A glutamate sits on one of the target's helices, just beside a patch of aromatic and aliphatic side chains, and the nanobody in this story lies across both. The target is a post-transcriptional regulator from Halobacillus dabanensis, or possibly one domain of it. Every structure and outcome here is computed, and nothing has been measured.

The target: MDRNTLAYYLEDLWSKGFKLSDEDVQFIYFGKNSTNATEWKTIIALRMTLKIQKSFDPSFFISVLEYVSSPHIKQKRQAYEAIESRLSIAETTNH

The starting nanobody: QVQLVESGGSLVQPGGSLRLSCAASGRTFSDYTMGWFRQAPGKEREFVAAISRTGLGTNYADSAKGRFTLSRDNTKNTVYLQMNSLKPDDTAVYYCAASSDFYLNEERFRGDYWGQGTQVTVSS

Backbone model:
Amino acid sequence: MDRNTLAYYLEDLWSKGFKLSDEDVQFIYFGKNSTNATEWKTIIALRMTLKIQKSFDPSFFISVLEYVSSPHIKQKRQAYEAIESRLSIAETTNH
Amino acid sequence: QVQLVESGGSLVQPGGSLRLSCAASGRTFSDYTMGWFRQAPGKEREFVAAISRTGLGTNYADSAKGRFTLSRDNTKNTVYLQMNSLKPDDTAVYYCAASSDFYLNEERFRGDYWGQGTQVTVSS
């Protein structure tokens, strides 16, 4: 079993008490398949959603996934930096 | 810079339909989350709907759910709001907005760029 799979990550979240509904899981796979995202990009989008929103927010998740699924993002560090820089800009925008 | 131009606003009878368009100038339209807002006279601007960059994610205000459909065509740099079953309470100036961040929800949608608005009037 590949430990870098989305399925493994979801099982790990579940074992740690993070409760995702069946509908949430279905939406995560829908997003991955529709964006042609890799497993690790999907995991990053989900992880950042949970970190920032403190819960699974489908609209936020899909917005982030669409962004990081771009083929020019080739490394995990790039994905995290890209997401964080846009969040920083949003938080510091003066109007 | 992005410039947004709404069109399609009209006078329509209750129960009717309209399709609003928002044309964007610029080559980076696909980088933006897009939204529609409306403002009736004497009221605060109200969120209607938002759509993610590729259109996979949407969020609708309760007043719009089931009646309005938001879509986008990134090859034409255009966002569409299909409005069905229109009611007098839908009378407002409708504004298109663009945001460079990830939020689709009303409280967090940051309107970085706005159009001038298009008037929708629903009256018998």

Residues are numbered sequentially along each chain, without an antibody numbering scheme. The binder's CDR2 loop gathers around that glutamate, the target's E66, while CDR3 lies on the patch formed by the target's F60, V64, Y67, I83 and L87. Each mutant is compared with its parent, the best design up to that point.

## F102M

The binder's F102, in CDR3, contacts the target's F60, S63, V64, Y67, I83, R86 and L87. Does F102M raise predicted binding?

It doesn't; binding is about flat, and the parent stays. Methionine keeps a backbone hydrogen bond to S63 and rests on V64, Y67, I83 and R86. A flexible hydrophobic chain can apparently stand in for the ring.

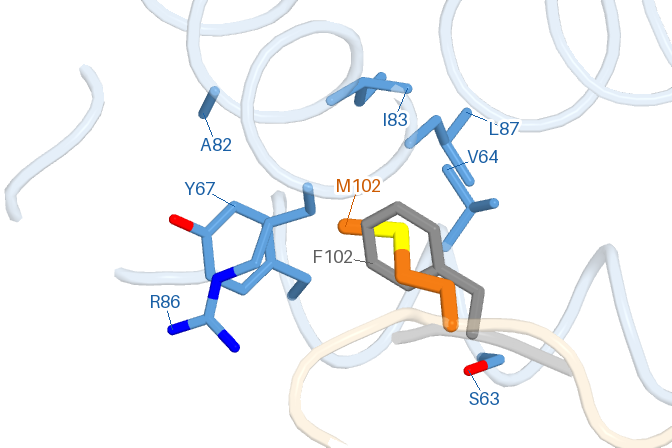
F102M beside the target's S63, V64, Y67, I83 and R86, with the old side chain gray, the new one orange and target residues blue. These views use one predicted model apiece and draw its polar contacts as dashes; the description keeps to bonds found in a majority of the models.

## L56F and Y103K

L56 in CDR2 leans on the target's S34, I62 and E66, and Y103 in CDR3 on its F60. What is the impact of L56F with Y103K?

Predicted binding strength decreases, and the mutant has no reliable placement on the target. The larger ring may crowd its slot, or lysine may suit F60 poorly. The pair can't tell us which.

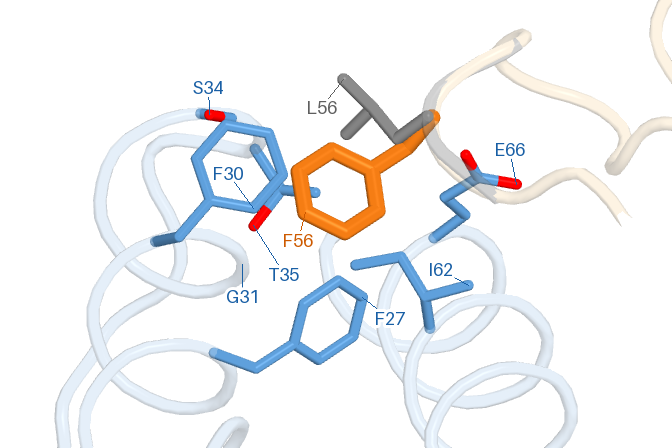
L56F laid onto the parent's pose, near the target's F30, S34, I62 and E66.

## F102W

F102 spans the hydrophobic patch from the target's F60 to L87. If we can only afford mutants that improve predicted binding, does F102W qualify?

It doesn't; binding goes down, with no convincing bound structure. Tryptophan is probably too bulky for a space that accepts phenylalanine or methionine.

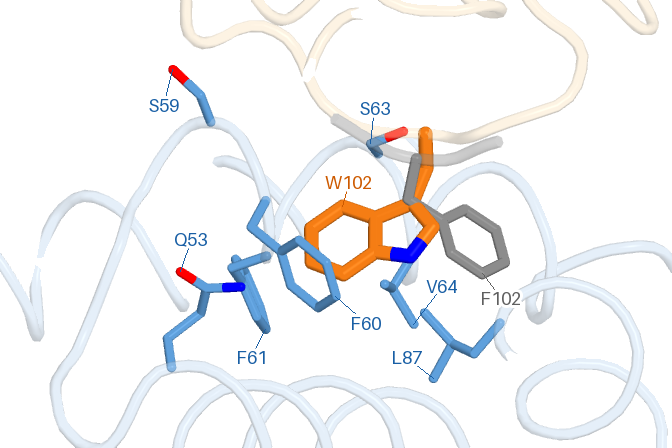
F102W laid onto the parent's pose, among the target's F60, S63, V64 and L87.

## T54A

T54 in CDR2 touches the target's E66 and hydrogen bonds to it through both backbone and side chain. Is the effect of T54A on predicted affinity positive, negative or null?

Positive, by a wide margin, and this mutant becomes the parent. Alanine gives up the hydroxyl's bond but keeps the backbone bond and the packing. Perhaps a smaller, unbranched residue lets the loop settle more comfortably around the glutamate.

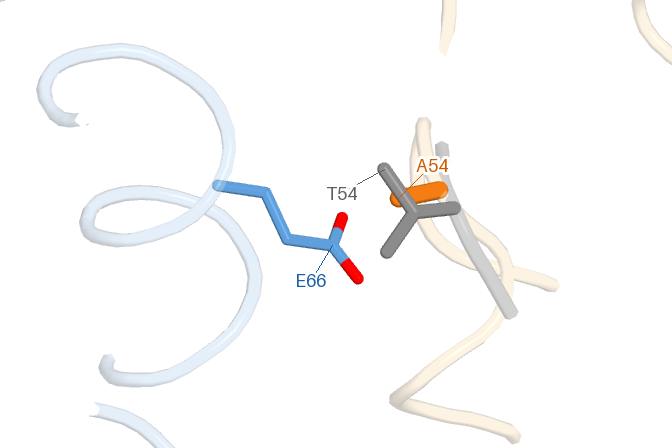
T54A next to the target's E66.

## G55Y

Next door, the binder's G55 only grazes the target's E66. Does G55Y weaken or strengthen the modelled grip?

It weakens it sharply, leaving the binding mode uncertain. Glycine can adopt backbone angles that other residues find costly, and this turn may need them. There may also be no room for a ring.

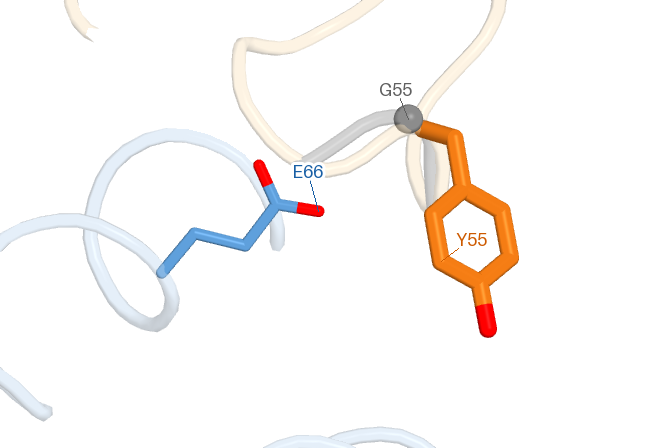
G55Y near the target's E66.

## G55D

The parent still has G55 at the fringe of the target's E66. Does G55D raise predicted binding?

It doesn't; it lowers it greatly, again with no dependable pose. Repulsion from E66 could contribute, but two such different replacements faring so badly suggests that the loop needs glycine itself.

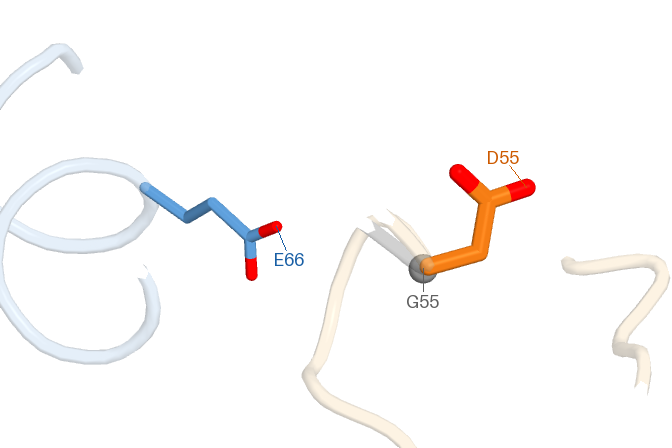
G55D near the target's E66.

## T33L and F102L

T33 in CDR1 just brushes the target's S63, while F102 fills the hydrophobic patch. How do T33L and F102L together affect predicted binding strength?

It increases, and both mutations are carried forward. L33 still hardly meets S63. L102 keeps the backbone bond to S63, packs against V64, Y67, I83, R86 and L87, and adds a backbone-to-backbone hydrogen bond with R86. A compact leucine may seat more snugly, though neither mutation can claim the gain alone.

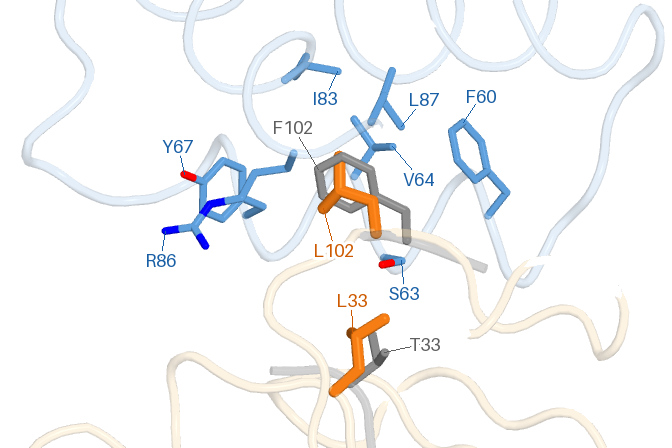
T33L and F102L with the target's S63, V64, Y67, I83, R86 and L87.

## A54T

The binder's A54 holds the target's E66 through packing and a backbone hydrogen bond. On a budget reserved for predicted improvements, does A54T make the cut?

It doesn't; binding goes far down. The side-chain bond to E66 returns, but the binder's L102 loses touch with the target's V64. Alanine has now beaten threonine in two backgrounds, so that extra bond seems not to pay for the bulk that comes with it.

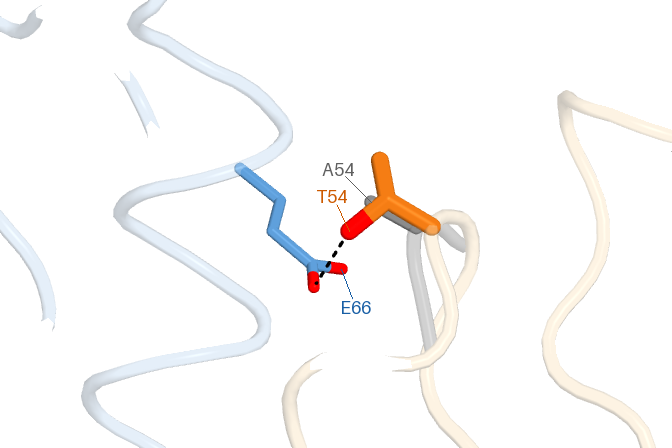
A54T next to the target's E66.

## T58V

T58 in CDR2 makes only glancing contact with the target's S59. Is the predicted effect of T58V positive, negative or null?

Essentially null, so threonine stays. Valine has no lasting contact with the target, and this peripheral hydroxyl seems to contribute little.

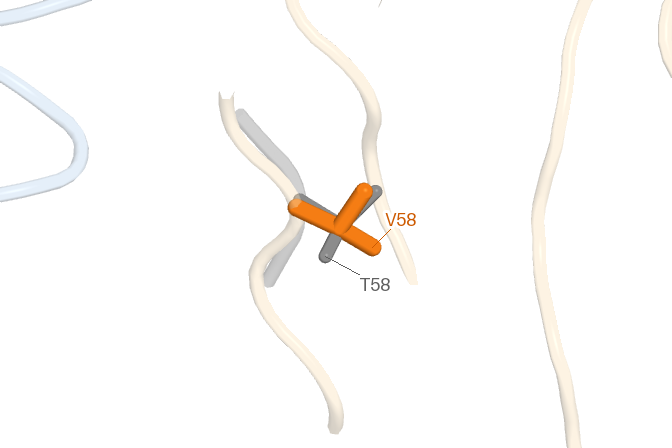
T58V, with no target residue close enough to draw.

## G111A

G111 in CDR3 has no persistent contact with the target. Does G111A loosen or tighten the modelled grip?

Neither; the grip is essentially unchanged, and the parent stands. Alanine also stays clear of the target, and the loop apparently has room for its methyl group.

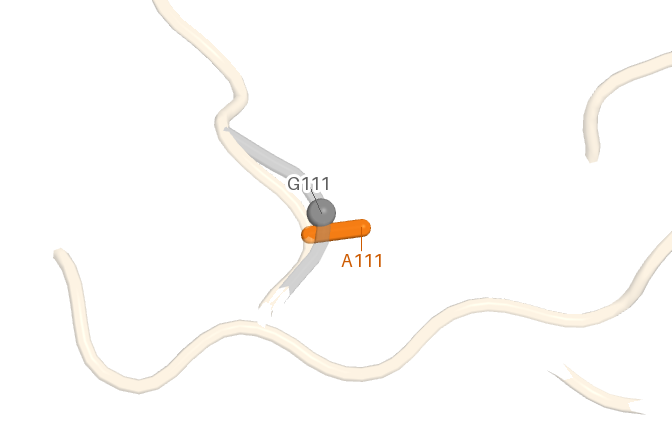
G111A, with no target residue near enough to show.

## D101N and Y103V

D101 in CDR3 hydrogen bonds to the target's S88, and Y103 now rests on its F60 and L87. Do D101N and Y103V together raise predicted binding?

They don't; they lower it. N101 loses the S88 bond and only skims R86, while V103 scarcely reaches F60 and L87. Losing the ring's broad hydrophobic cover is a plausible cause, but the two changes aren't separated.

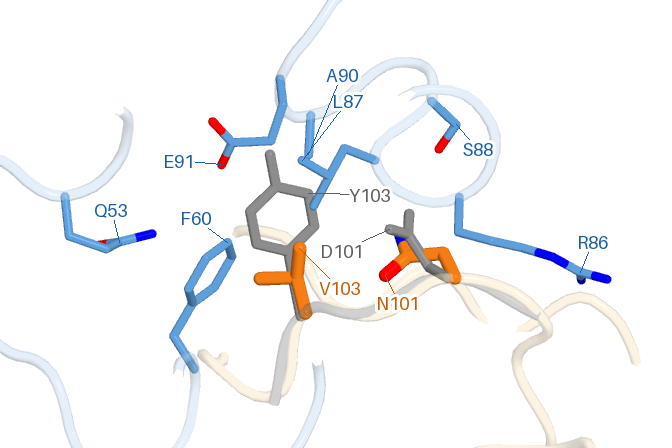
D101N and Y103V near the target's F60, R86, L87 and S88.

## R53L

R53 in CDR2 bonds to the target's E66 through its backbone and lies against Y67, with its positive charge close to that of the target's R86. What does R53L do to predicted binding strength?

It decreases it, despite removing the like-charge pairing. Leucine keeps the E66 and Y67 contacts, and the binder's D31 gains a backbone hydrogen bond to R86, but L102 loses its contact with the target's I83. The mutation may shift how CDR3 sits.

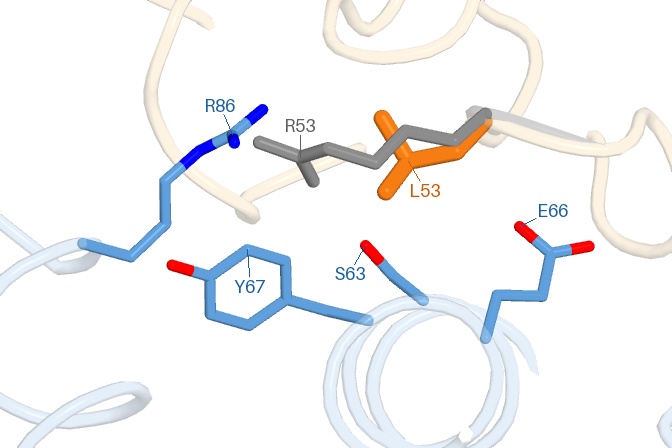
R53L among the target's S63, E66, Y67 and R86.

## D101L

The binder's D101 still makes its hydrogen bond to the target's S88. If only predicted gains get funded, does D101L qualify?

It qualifies; binding goes up, and this is the new parent. Leucine trades the hydrogen bond for packing against the target's R86, while the binder's L102 lets go of L87. Arginine has a long hydrocarbon stem, and covering it may be worth more than a polar bond that competes with water.

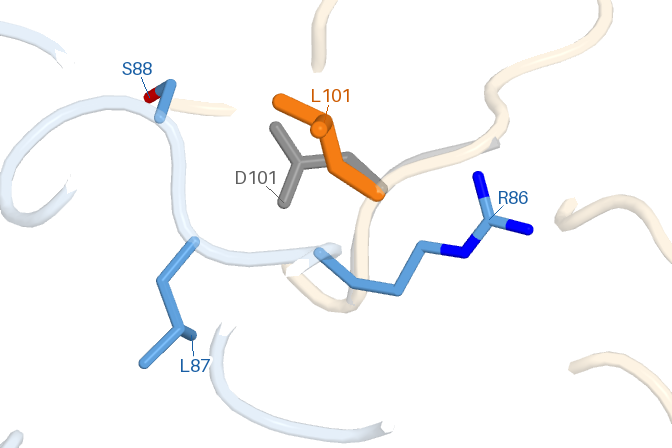
D101L beside the target's R86, L87 and S88.

## L101Y

The binder's L101 lies against the target's R86. Is the effect of L101Y on predicted affinity positive, negative or null?

Null, or close to it, so leucine stays. Tyrosine packs on both R86 and S88 for no clear gain. Either side chain seems to supply enough nonpolar surface.

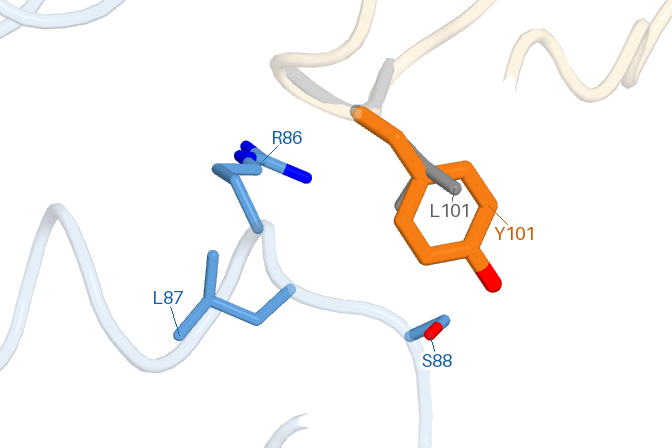
L101Y beside the target's R86, L87 and S88.

## L33H

L33 in CDR1 has only a faint contact with the target's S63. Does L33H weaken or strengthen the modelled grip?

It weakens it. Yet histidine hydrogen bonds to S63 and packs on S63 and Y67, and the binder's D31, R53 and L102 pick up contacts with the target's Y67, E66 and F60, respectively. The contacts don't explain the loss, though burying a polar ring may carry a cost.

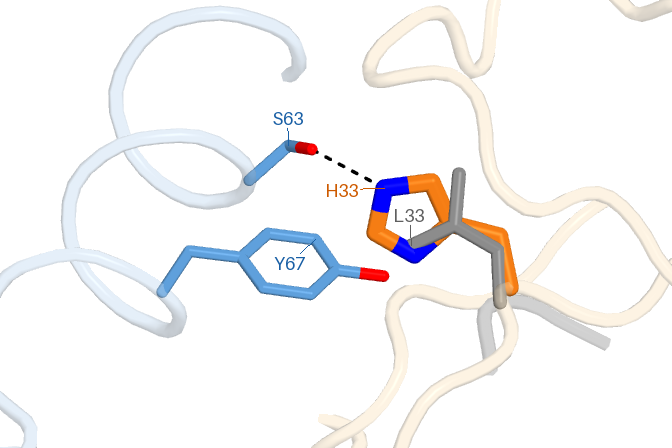
L33H near the target's S63 and Y67.

## S52F and L56R

In CDR2, S52 hydrogen bonds to the target's E66, and L56 nestles against its S34, I62 and E66. Do S52F and L56R together raise predicted binding?

They don't; they lower it steeply, and no trustworthy complex emerges. Phenylalanine replaces a small hydrogen-bonding group with a large ring, and arginine brings charge toward the hydrophobic I62. Either could upset the loop.

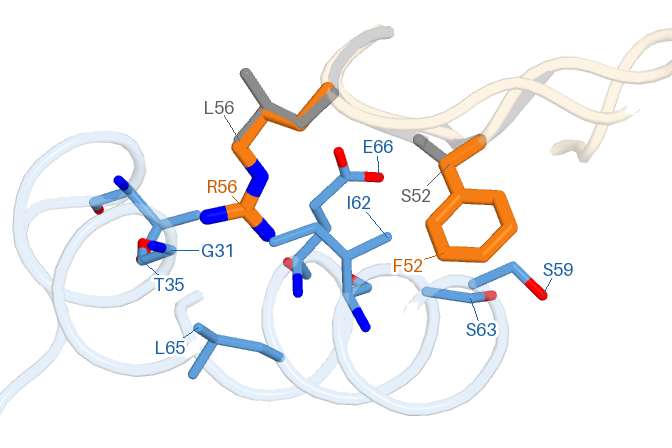
S52F and L56R laid onto the parent's pose, near the target's T35, I62, S63 and E66.

## L102D

The binder's L102 sits against the target's V64, Y67, I83 and R86, with a backbone bond to S63. What is the impact of L102D?

Predicted binding strength decreases dramatically, and the binder's position becomes uncertain. Even with R86 nearby, a carboxylate probably pays too much to shed its water in so greasy a hollow.

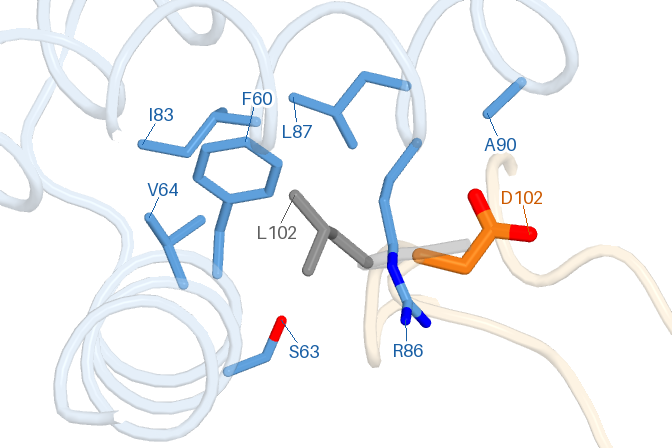
L102D among the target's F60, S63, V64, I83, R86 and L87.

## A54D

The binder's A54 touches the target's E66 and bonds to it through the backbone. With money only for predicted improvements, does A54D earn a place?

It doesn't; binding goes far down, without a credible pose. Aspartate would put a negative charge beside the glutamate and, like threonine, add bulk where there seems to be little room.

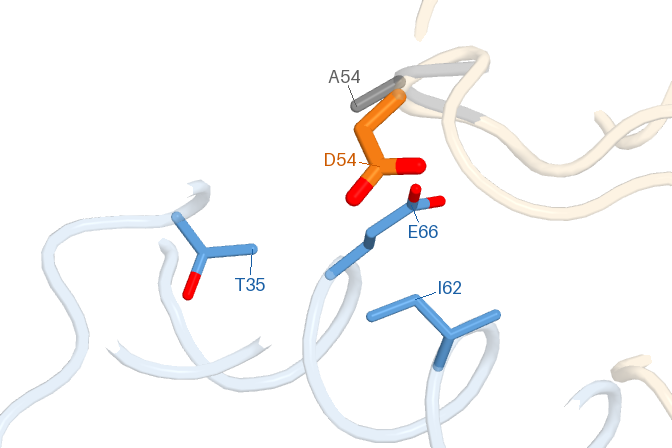
A54D laid onto the parent's pose, near the target's T35, I62 and E66.

## What this target wants

The best design carries T33L, T54A, D101L and F102L. It is predicted to bind far better than the starting nanobody, with a confidently modelled interface.

Its sequence: QVQLVESGGSLVQPGGSLRLSCAASGRTFSDYLMGWFRQAPGKEREFVAAISRAGLGTNYADSAKGRFTLSRDNTKNTVYLQMNSLKPDDTAVYYCAASSLLYLNEERFRGDYWGQGTQVTVSS

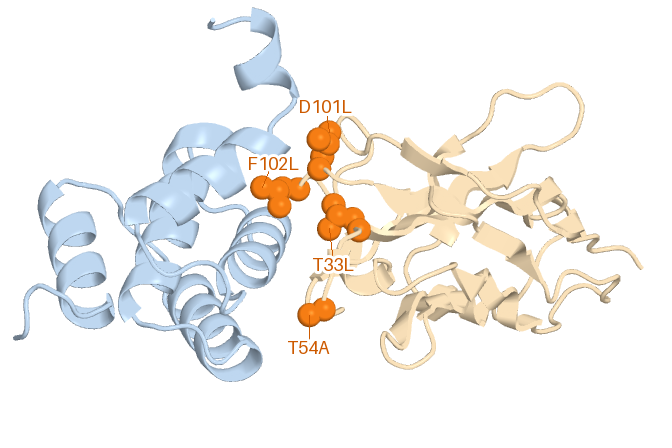
The whole final complex, with the target pale blue, the binder pale orange and the side chains that differ from the start as orange spheres.

Around the target's E66, the predictions favor a compact CDR2 that offers backbone hydrogen bonds from positions 53, 54 and 56, alongside the bond from S52. Alanine at 54 gives the largest gain, glycine is preferred at 55, and arginine beats leucine at 53. S52 and L56 look worth keeping, though they were only changed in double mutants.

On the hydrophobic patch, the predictions favor a medium-sized nonpolar residue at binder position 102, such as leucine, methionine or phenylalanine. At 101, leucine or tyrosine can cover the target's R86. Y103 rests on the target's F60 and L87, although it too was never changed alone, and the untested L104 meets S59. Binder positions 58 and 111 seem indifferent to the small changes tried.

The predictions argue against bulk or negative charge at 54 and 55, tryptophan or aspartate at 102, and histidine at 33. They also caution against prizing a hydrogen bond for its own sake, since two of the gains here come from mutations that give one up.